Student: A tyrosine lies in the middle of this site on the target, a bacterial pyridoxamine 5'-phosphate oxidase N-terminal domain-containing protein. Against it sits a 65-residue minibinder.

Target: MSVRSNLKEVVLEYLNNHNTMTVATTDGNTPWAATVFYANDGFTLYFISNPKICLHCQNISRNPRVAITIDEDYRLQDLNDWKKVKGIQMLGIAEMLTREDEISTAVKAYAKKYPFTAPYLKSMFAFPHIIPFLNRLTKRLKVVPDFSASSENRFYKVTPQKVWFVDNETSFEKRQEVPFKEMDHGKGDPS

Starting binder: SKEIRMALQLKKSIIQAEKFMVVNDYLQIKGQDGGDEIKRNFERQMSFLNSQEDQVDELIKEYSN

The predicted pose of the binder on its target:
Amino acid sequence: MSVRSNLKEVVLEYLNNHNTMTVATTDGNTPWAATVFYANDGFTLYFISNPKICLHCQNISRNPRVAITIDEDYRLQDLNDWKKVKGIQMLGIAEMLTREDEISTAVKAYAKKYPFTAPYLKSMFAFPHIIPFLNRLTKRLKVVPDFSASSENRFYKVTPQKVWFVDNETSFEKRQEVPFKEMDHGKGDPS
Amino acid sequence: SKEIRMALQLKKSIIQAEKFMVVNDYLQIKGQDGGDEIKRNFERQMSFLNSQEDQVDELIKEYSN
Repeated sequence: MSVRSNLKEVVLEYLNNHNTMTVATTDGNTPWAATVFYANDGFTLYFISNPKICLHCQNISRNPRVAITIDEDYRLQDLNDWKKVKGIQMLGIAEMLTREDEISTAVKAYAKKYPFTAPYLKSMFAFPHIIPFLNRLTKRLKVVPDFSASSENRFYKVTPQKVWFVDNETSFEKRQEVPFKEMDHGKGDPS
Repeated sequence: SKEIRMALQLKKSIIQAEKFMVVNDYLQIKGQDGGDEIKRNFERQMSFLNSQEDQVDELIKEYSN
């Protein structure tokens, strides 16, 4: 196993085990940083935001270039605690998803990472008959109002352009660029 | 009936997931301008969903053996 293959696997595991990211956006002049939950499919990131109210969504619509950090808040109570610092830095392109196949992939990523969201996300974005069906079955139960069949929330995708991993325990001199596009075990990726 | 119990359980699951989506929205916007109104709207949305869940819970209790 090459060193580059191992780094890719380590960073994928780090992505799988973290839940929030900071998304840096701009309208071209003013920077903004927002904390969002995310799910991933490989190094592709997904998040859910309401474009009517979220400033980062408004920025993305004008400038799709984003920077991402995924890290932890480390308590530095001991001189050696700085060696525990790890994190991902990413440059990427963010876009709102409108195609059903991409939305289906995002729903699957979220359901895998956050199973408790699956009933809502599937009913709103993947299986549009579930809400009307439930409303019909419970219609004679006057005390439970009908669910809305629509949401203002939208899926967003971040396509990575460059990914770095900071790991002070193993390489504190510099961050390591992650070869997320390379195929494992020597199989070439058709470009 | 069995179908009604299943529908009520699924509605409960959807309400619980919807609470998470309300938290998700609030996390992302609570630092933006309009903080007091944003907080009041979050509290209103959560209160509504809690009430819906309570109503569904009562019906689940009525339809269980």

How do they meet?

Tutor: The binder's first helix runs past that tyrosine, the target's Tyr120, from a hydrophobic patch around Leu141 to a more polar spot at Ser49 and His56. Its second helix also covers the Leu141 patch. All structures and binding outcomes here are computed predictions, not measurements.

Student: What does Ile4→Thr do, near the start of the binder's first helix?

Tutor: The mutant ranks about level with the start, which remains the running best. Ile4 only grazes the target's Leu141, and threonine makes no lasting contact, so there seems little to lose.

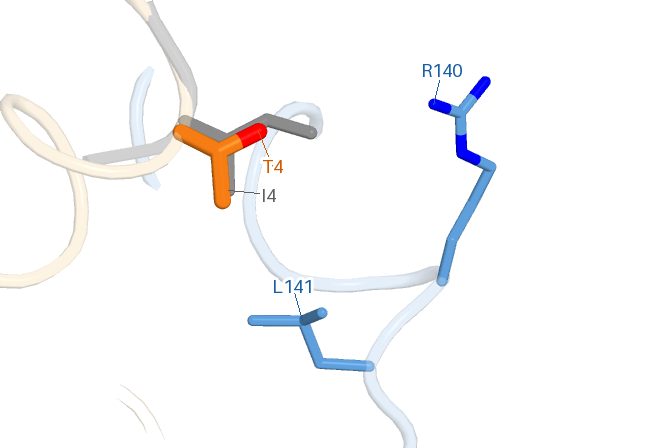
Ile4→Thr beside target Arg140 and Leu141, with the old side chain in gray, the new one in orange and target residues in blue. In every panel, a dashed line is a polar contact in that particular model; the text follows the consensus of the predictions, so the two can differ.

Student: What about reversing a charge with Lys11→Glu?

Tutor: The rank hardly moves, and lysine stays. Lys11 hydrogen-bonds to the target's Thr138 and lies against Leu134, Val144 and Phe147. Glutamate keeps only Val144 and Phe147. The binder's Ile15, Leu59 and Tyr63 also lose some packing, while its Phe20 picks up the target's Tyr114. The hydrogen bond appears dispensable.

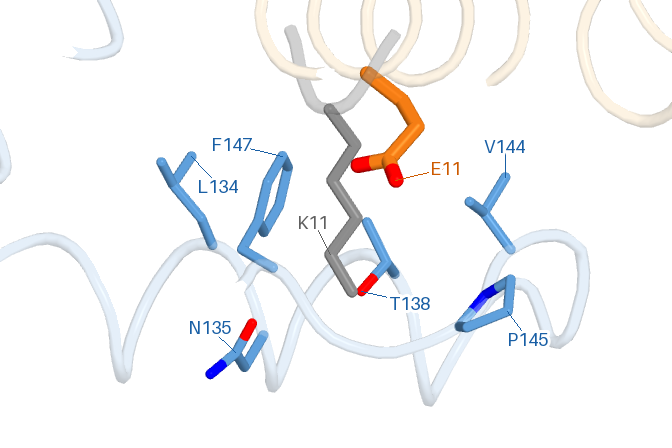
Lys11→Glu with target Leu134, Thr138, Val144 and Phe147.

Student: And Met21→Leu, midway along that helix?

Tutor: It ranks about the same and is not kept. Both side chains rest against the target's Ile48 and Tyr120, so these similarly sized hydrophobic residues probably do the same job.

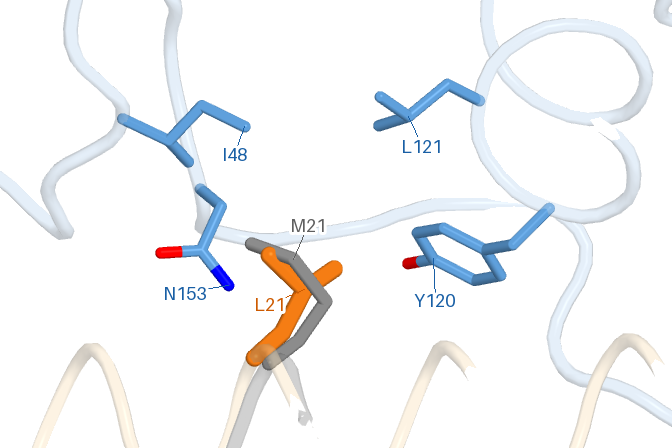
Met21→Leu with target Ile48, Tyr120 and Leu121.

Student: How does Gln32→Met fare, in the binder's loop?

Tutor: It ranks lower, so glutamine stays. Gln32 leans on the target's Trp32 and hydrogen-bonds to the backbone of Ile53 and Leu55. Methionine lacks the amide for those bonds, which may explain the drop, but the mutant's placement is too uncertain to describe its contacts.

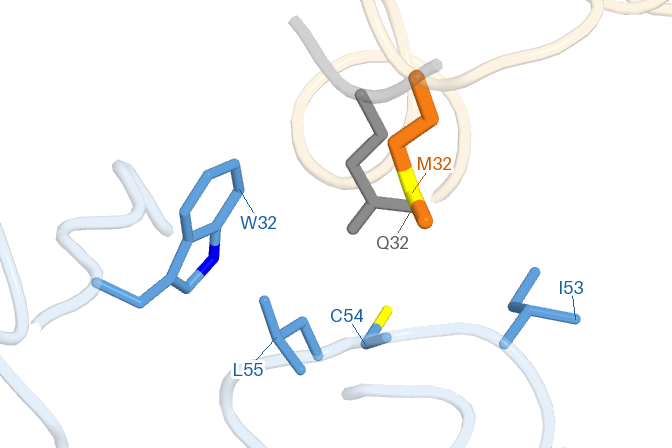
Gln32→Met with target Trp32, Ile53 and Leu55.

Student: Back in the first helix, what comes of Ser13→Lys?

Tutor: The ranking is essentially unchanged, and the start is still the running best. Serine and lysine both touch the target's Pro119, and the longer chain finds no new partner.

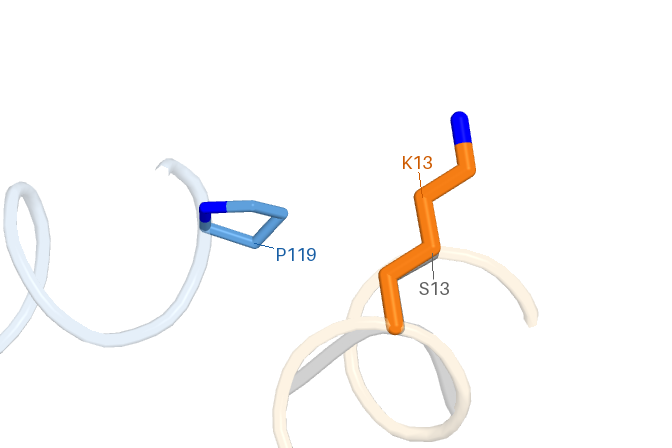
Ser13→Lys beside target Pro119.

Student: Suppose Met21→Phe and Asn24→Asp come together.

Tutor: That mutant ranks higher and becomes the running best. Phe21 keeps methionine's contacts with the target's Ile48 and Tyr120 and adds Tyr110, Thr117 and Leu121. Asp24 stays against the target's Phe37 but loses asparagine's hydrogen bond to the Ile48 backbone. Nearby, the binder's Asp25 gains a hydrogen bond to target Asn153, while its Leu27 and Gln28 lose touch with Phe37 and Cys54, respectively. The ring plausibly fills a hydrophobic pocket better than methionine or leucine, but neither change appears alone, so neither can take the credit.

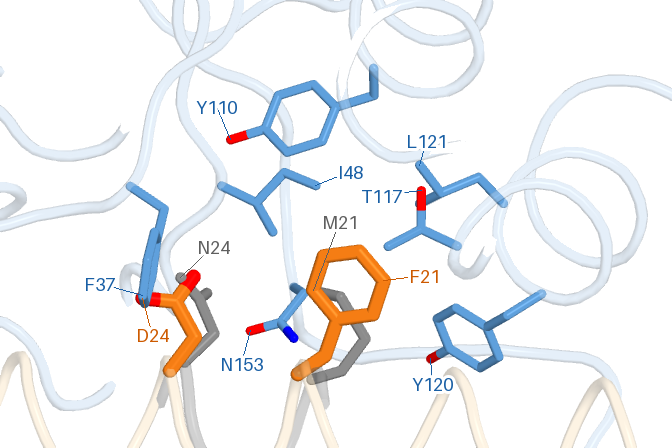
Met21→Phe and Asn24→Asp with target Phe37, Ile48, Tyr110, Thr117, Tyr120 and Leu121.

Student: What does Ser13→Lys do on this background?

Tutor: Here it ranks higher and is carried forward. Either residue again touches only the target's Pro119, so the contacts do not explain the gain. A change that is neutral in one design can matter in a close relative.

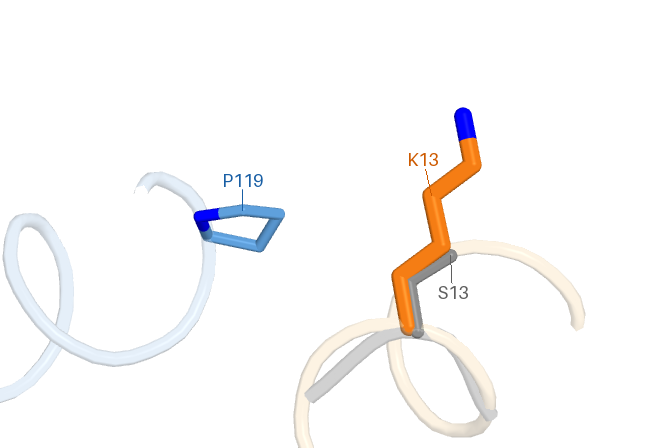
Ser13→Lys next to target Pro119.

Student: And Ile29→Leu, toward the end of the first helix?

Tutor: It ranks alongside the running best, so isoleucine remains. Both isomers cover the target's Ile53 and Cys54, which suggests that the position of the branch matters little.

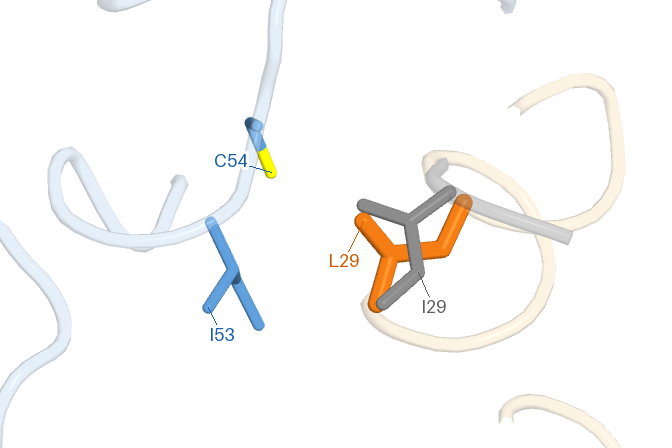
Ile29→Leu with target Ile53 and Cys54.

Student: What if Lys11→Gly removes that side chain altogether?

Tutor: The rank holds steady, and the change is not adopted. In the running best, Lys11 lies against the target's Leu134 and hydrogen-bonds to Thr138. Glycine merely brushes Leu134 and Phe147, so lysine's contacts apparently contribute little.

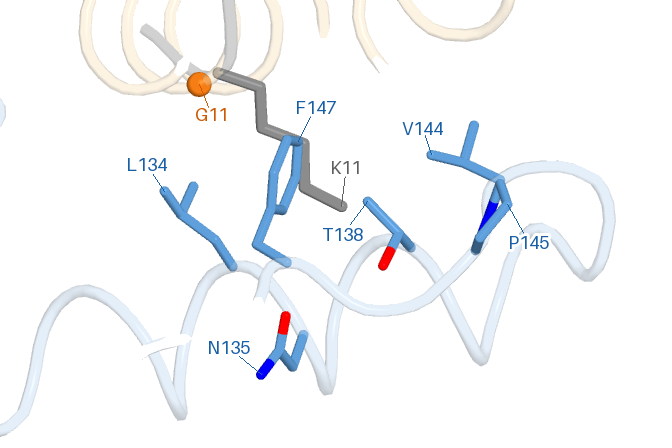
Lys11→Gly with target Leu134, Thr138 and Phe147.

Student: How about Gln28→Leu, late in the first helix?

Tutor: This mutant ranks far lower and is dropped. Gln28 sits against the target's Val36 and hydrogen-bonds to Ser49, His56 and the backbone of Ile48. Leucine retains only Val36. The binder's Asp25 also loses target Asn153, and its Leu59 loses Leu141. An amide can both donate and accept hydrogen bonds, whereas leucine probably leaves these polar groups without a partner.

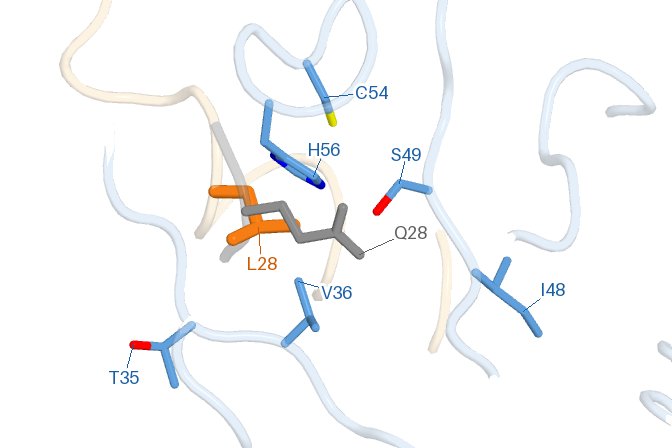
Gln28→Leu with target Val36, Ile48, Ser49 and His56.

Student: Where does Lys11→Ala land?

Tutor: About level with the running best, which keeps its lysine. Alanine gives up the bond to the target's Thr138 and only skims Leu134. With glutamate, glycine and alanine all tolerated, neither charge nor length seems important here.

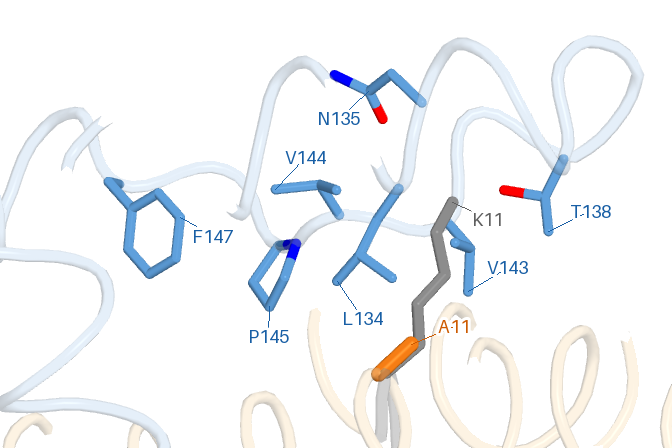
Lys11→Ala with target Leu134, Thr138 and Val144.

Student: What happens with Gly31→Trp in the loop?

Tutor: It ranks much the same and is left behind. Glycine has a glancing contact with the target's Trp32, while the new tryptophan finds no stable partner, and the binder's Phe21 loses target Tyr110. Extra bulk presumably offers little without a surface to settle on.

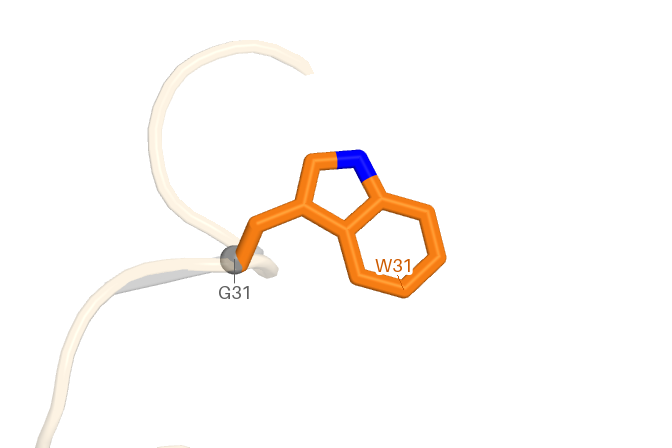
Gly31→Trp, with no target residue near enough to be drawn.

Student: And Glu3→Lys, near the binder's amino terminus?

Tutor: There is no real shift in rank, so glutamate stays. Neither residue holds a contact with the target, which may be why the charge makes no difference. The binder's Gln52 gains a contact with target Val144, to no evident benefit.

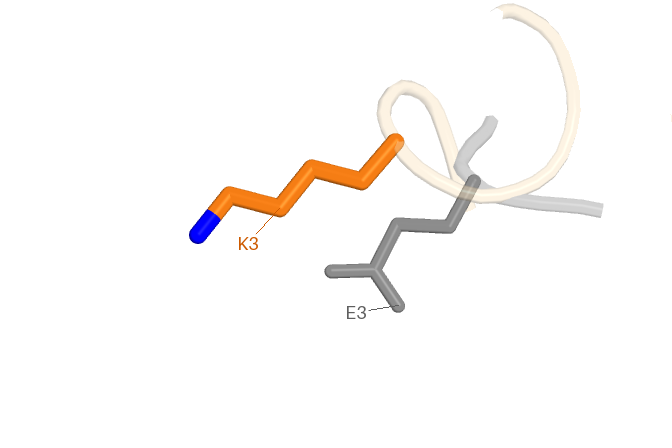
Glu3→Lys, with no target residue close enough to show.

Student: What does an aromatic ring do in Gln28→Phe?

Tutor: The mutant ranks far lower, and glutamine is retained. Phenylalanine touches the target's Thr35 in place of Val36, and the hydrogen bonds to Ile48, Ser49 and His56 disappear, as does the one between binder Asp25 and target Asn153. Both hydrophobic replacements point to a need for glutamine's polar tip.

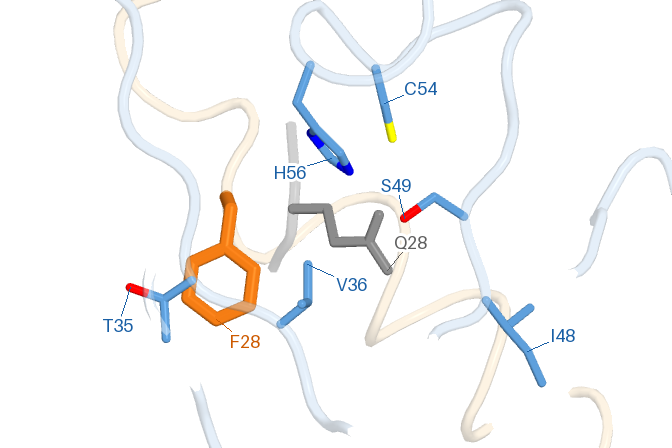
Gln28→Phe with target Thr35, Val36, Ile48, Ser49 and His56.

Student: How does Asp25→Glu, a helical turn earlier, compare?

Tutor: It ranks higher, giving a new running best. Aspartate's hydrogen bond to the target's Asn153 gives way to glutamate packing against Ile53. The charge is the same, so the extra methylene may help by reaching that hydrophobic side chain. It also suggests that losing the Asn153 bond is not what mainly hurts the Gln28 mutants.

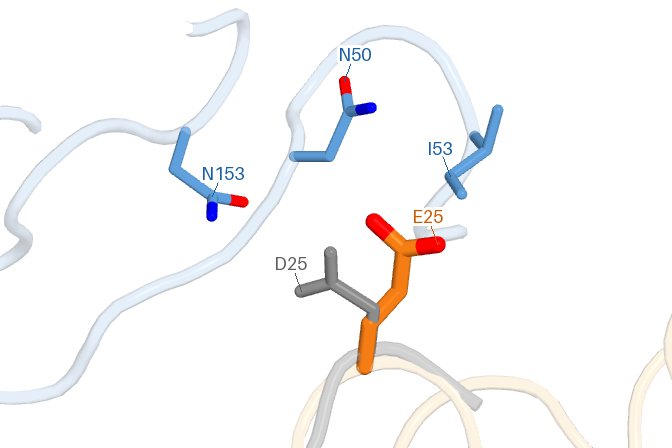
Asp25→Glu with target Asn50, Ile53 and Asn153.

Student: With Glu25 in place, what about Ile29→Leu?

Tutor: Once more the rank is about even, and isoleucine stays. Leucine meets the same target residues, Ile53 and Cys54, so the two still look interchangeable.

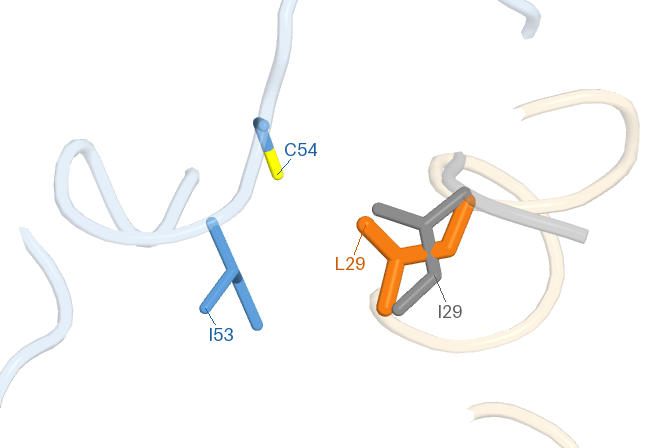
Ile29→Leu beside target Ile53 and Cys54.

Student: What of Ala17→Thr in the first helix together with Leu59→Glu in the second?

Tutor: The pair ranks far lower, and neither is kept. Threonine preserves alanine's contacts with the target's Thr117 and Tyr120 and adds a hydrogen bond to the Phe116 backbone. Glu59 meets the target's Arg140, abandoning leucine's contacts with Leu141, Val143 and Val144. The binder's Lys13, Ile14 and Ile15 lose Pro119, Tyr120 and Phe147, respectively, while its Leu10 gains Pro119. A charge on a hydrophobic patch could be costly, as could crowding by threonine, and this mutant cannot separate the two.

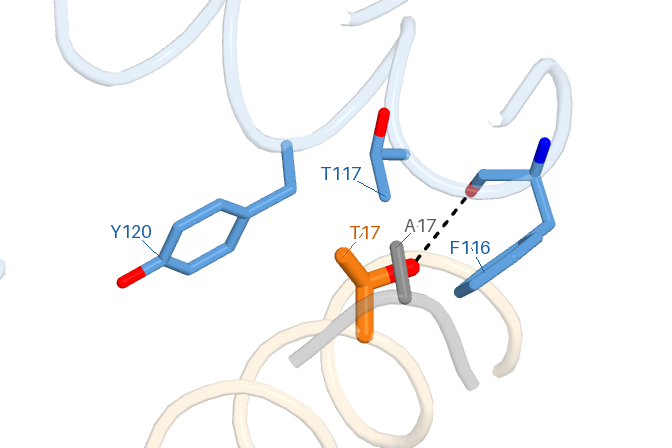
Ala17→Thr with target Phe116, Thr117 and Tyr120.

Student: And Ala17→Gly on its own?

Tutor: That ranks higher and is carried forward. Alanine presses on the target's Thr117 and Tyr120, whereas glycine only lightly touches them and Phe116. Glycine usually costs helix stability, but removing the methyl may let the helix settle more comfortably here. The contacts alone do not establish that.

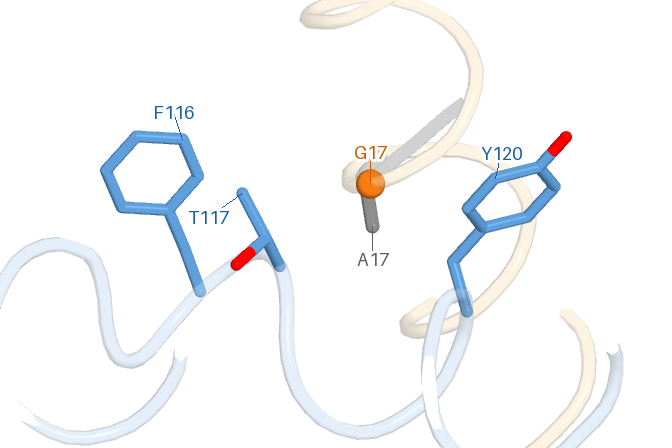
Ala17→Gly with target Phe116, Thr117 and Tyr120.

Student: Which design is best overall?

Tutor: The one carrying Ser13→Lys, Ala17→Gly, Met21→Phe, Asn24→Asp and Asp25→Glu. It ranks far higher than the start, and its interface is predicted with confidence.

Final binder: SKEIRMALQLKKKIIQGEKFFVVDEYLQIKGQDGGDEIKRNFERQMSFLNSQEDQVDELIKEYSN

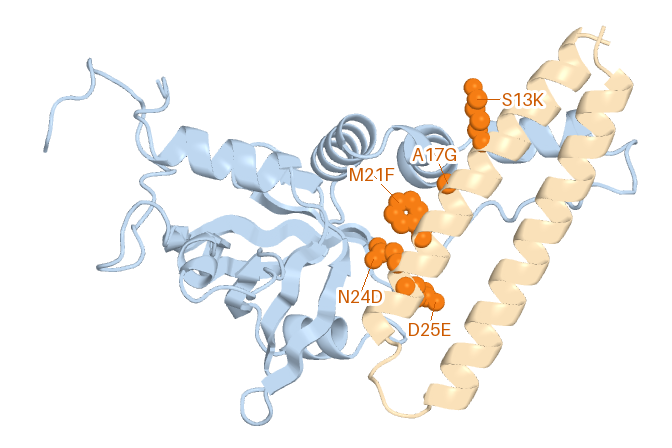
The whole final complex, with the target in pale blue, the binder in pale orange and side chains that differ from the start as orange spheres.

Student: So what does this target want from a binder?

Tutor: The predictions favor glutamine at binder position 28, hydrogen-bonded to the target's Ser49, His56 and Ile48 backbone, and another at 32, reaching the backbone of Ile53 and Leu55. In the middle, they favor Phe21 in the pocket by target Tyr110 and Tyr120, in combination with Asp24, and the smallest possible residue at 17. Glu25 is preferred against target Ile53, with isoleucine or leucine beside it at 29. Lys13 helps once Phe21 and Asp24 are present, while positions 3, 4, 11 and 31 tolerate the changes tried.

For predicted binding, the changes to avoid are hydrophobic replacements for either glutamine, especially Gln28, and threonine at 17 combined with glutamate at 59. The cautious choice is to keep position 17 tiny and leave Leu59 on the target's hydrophobic patch of Leu141, Val143 and Val144.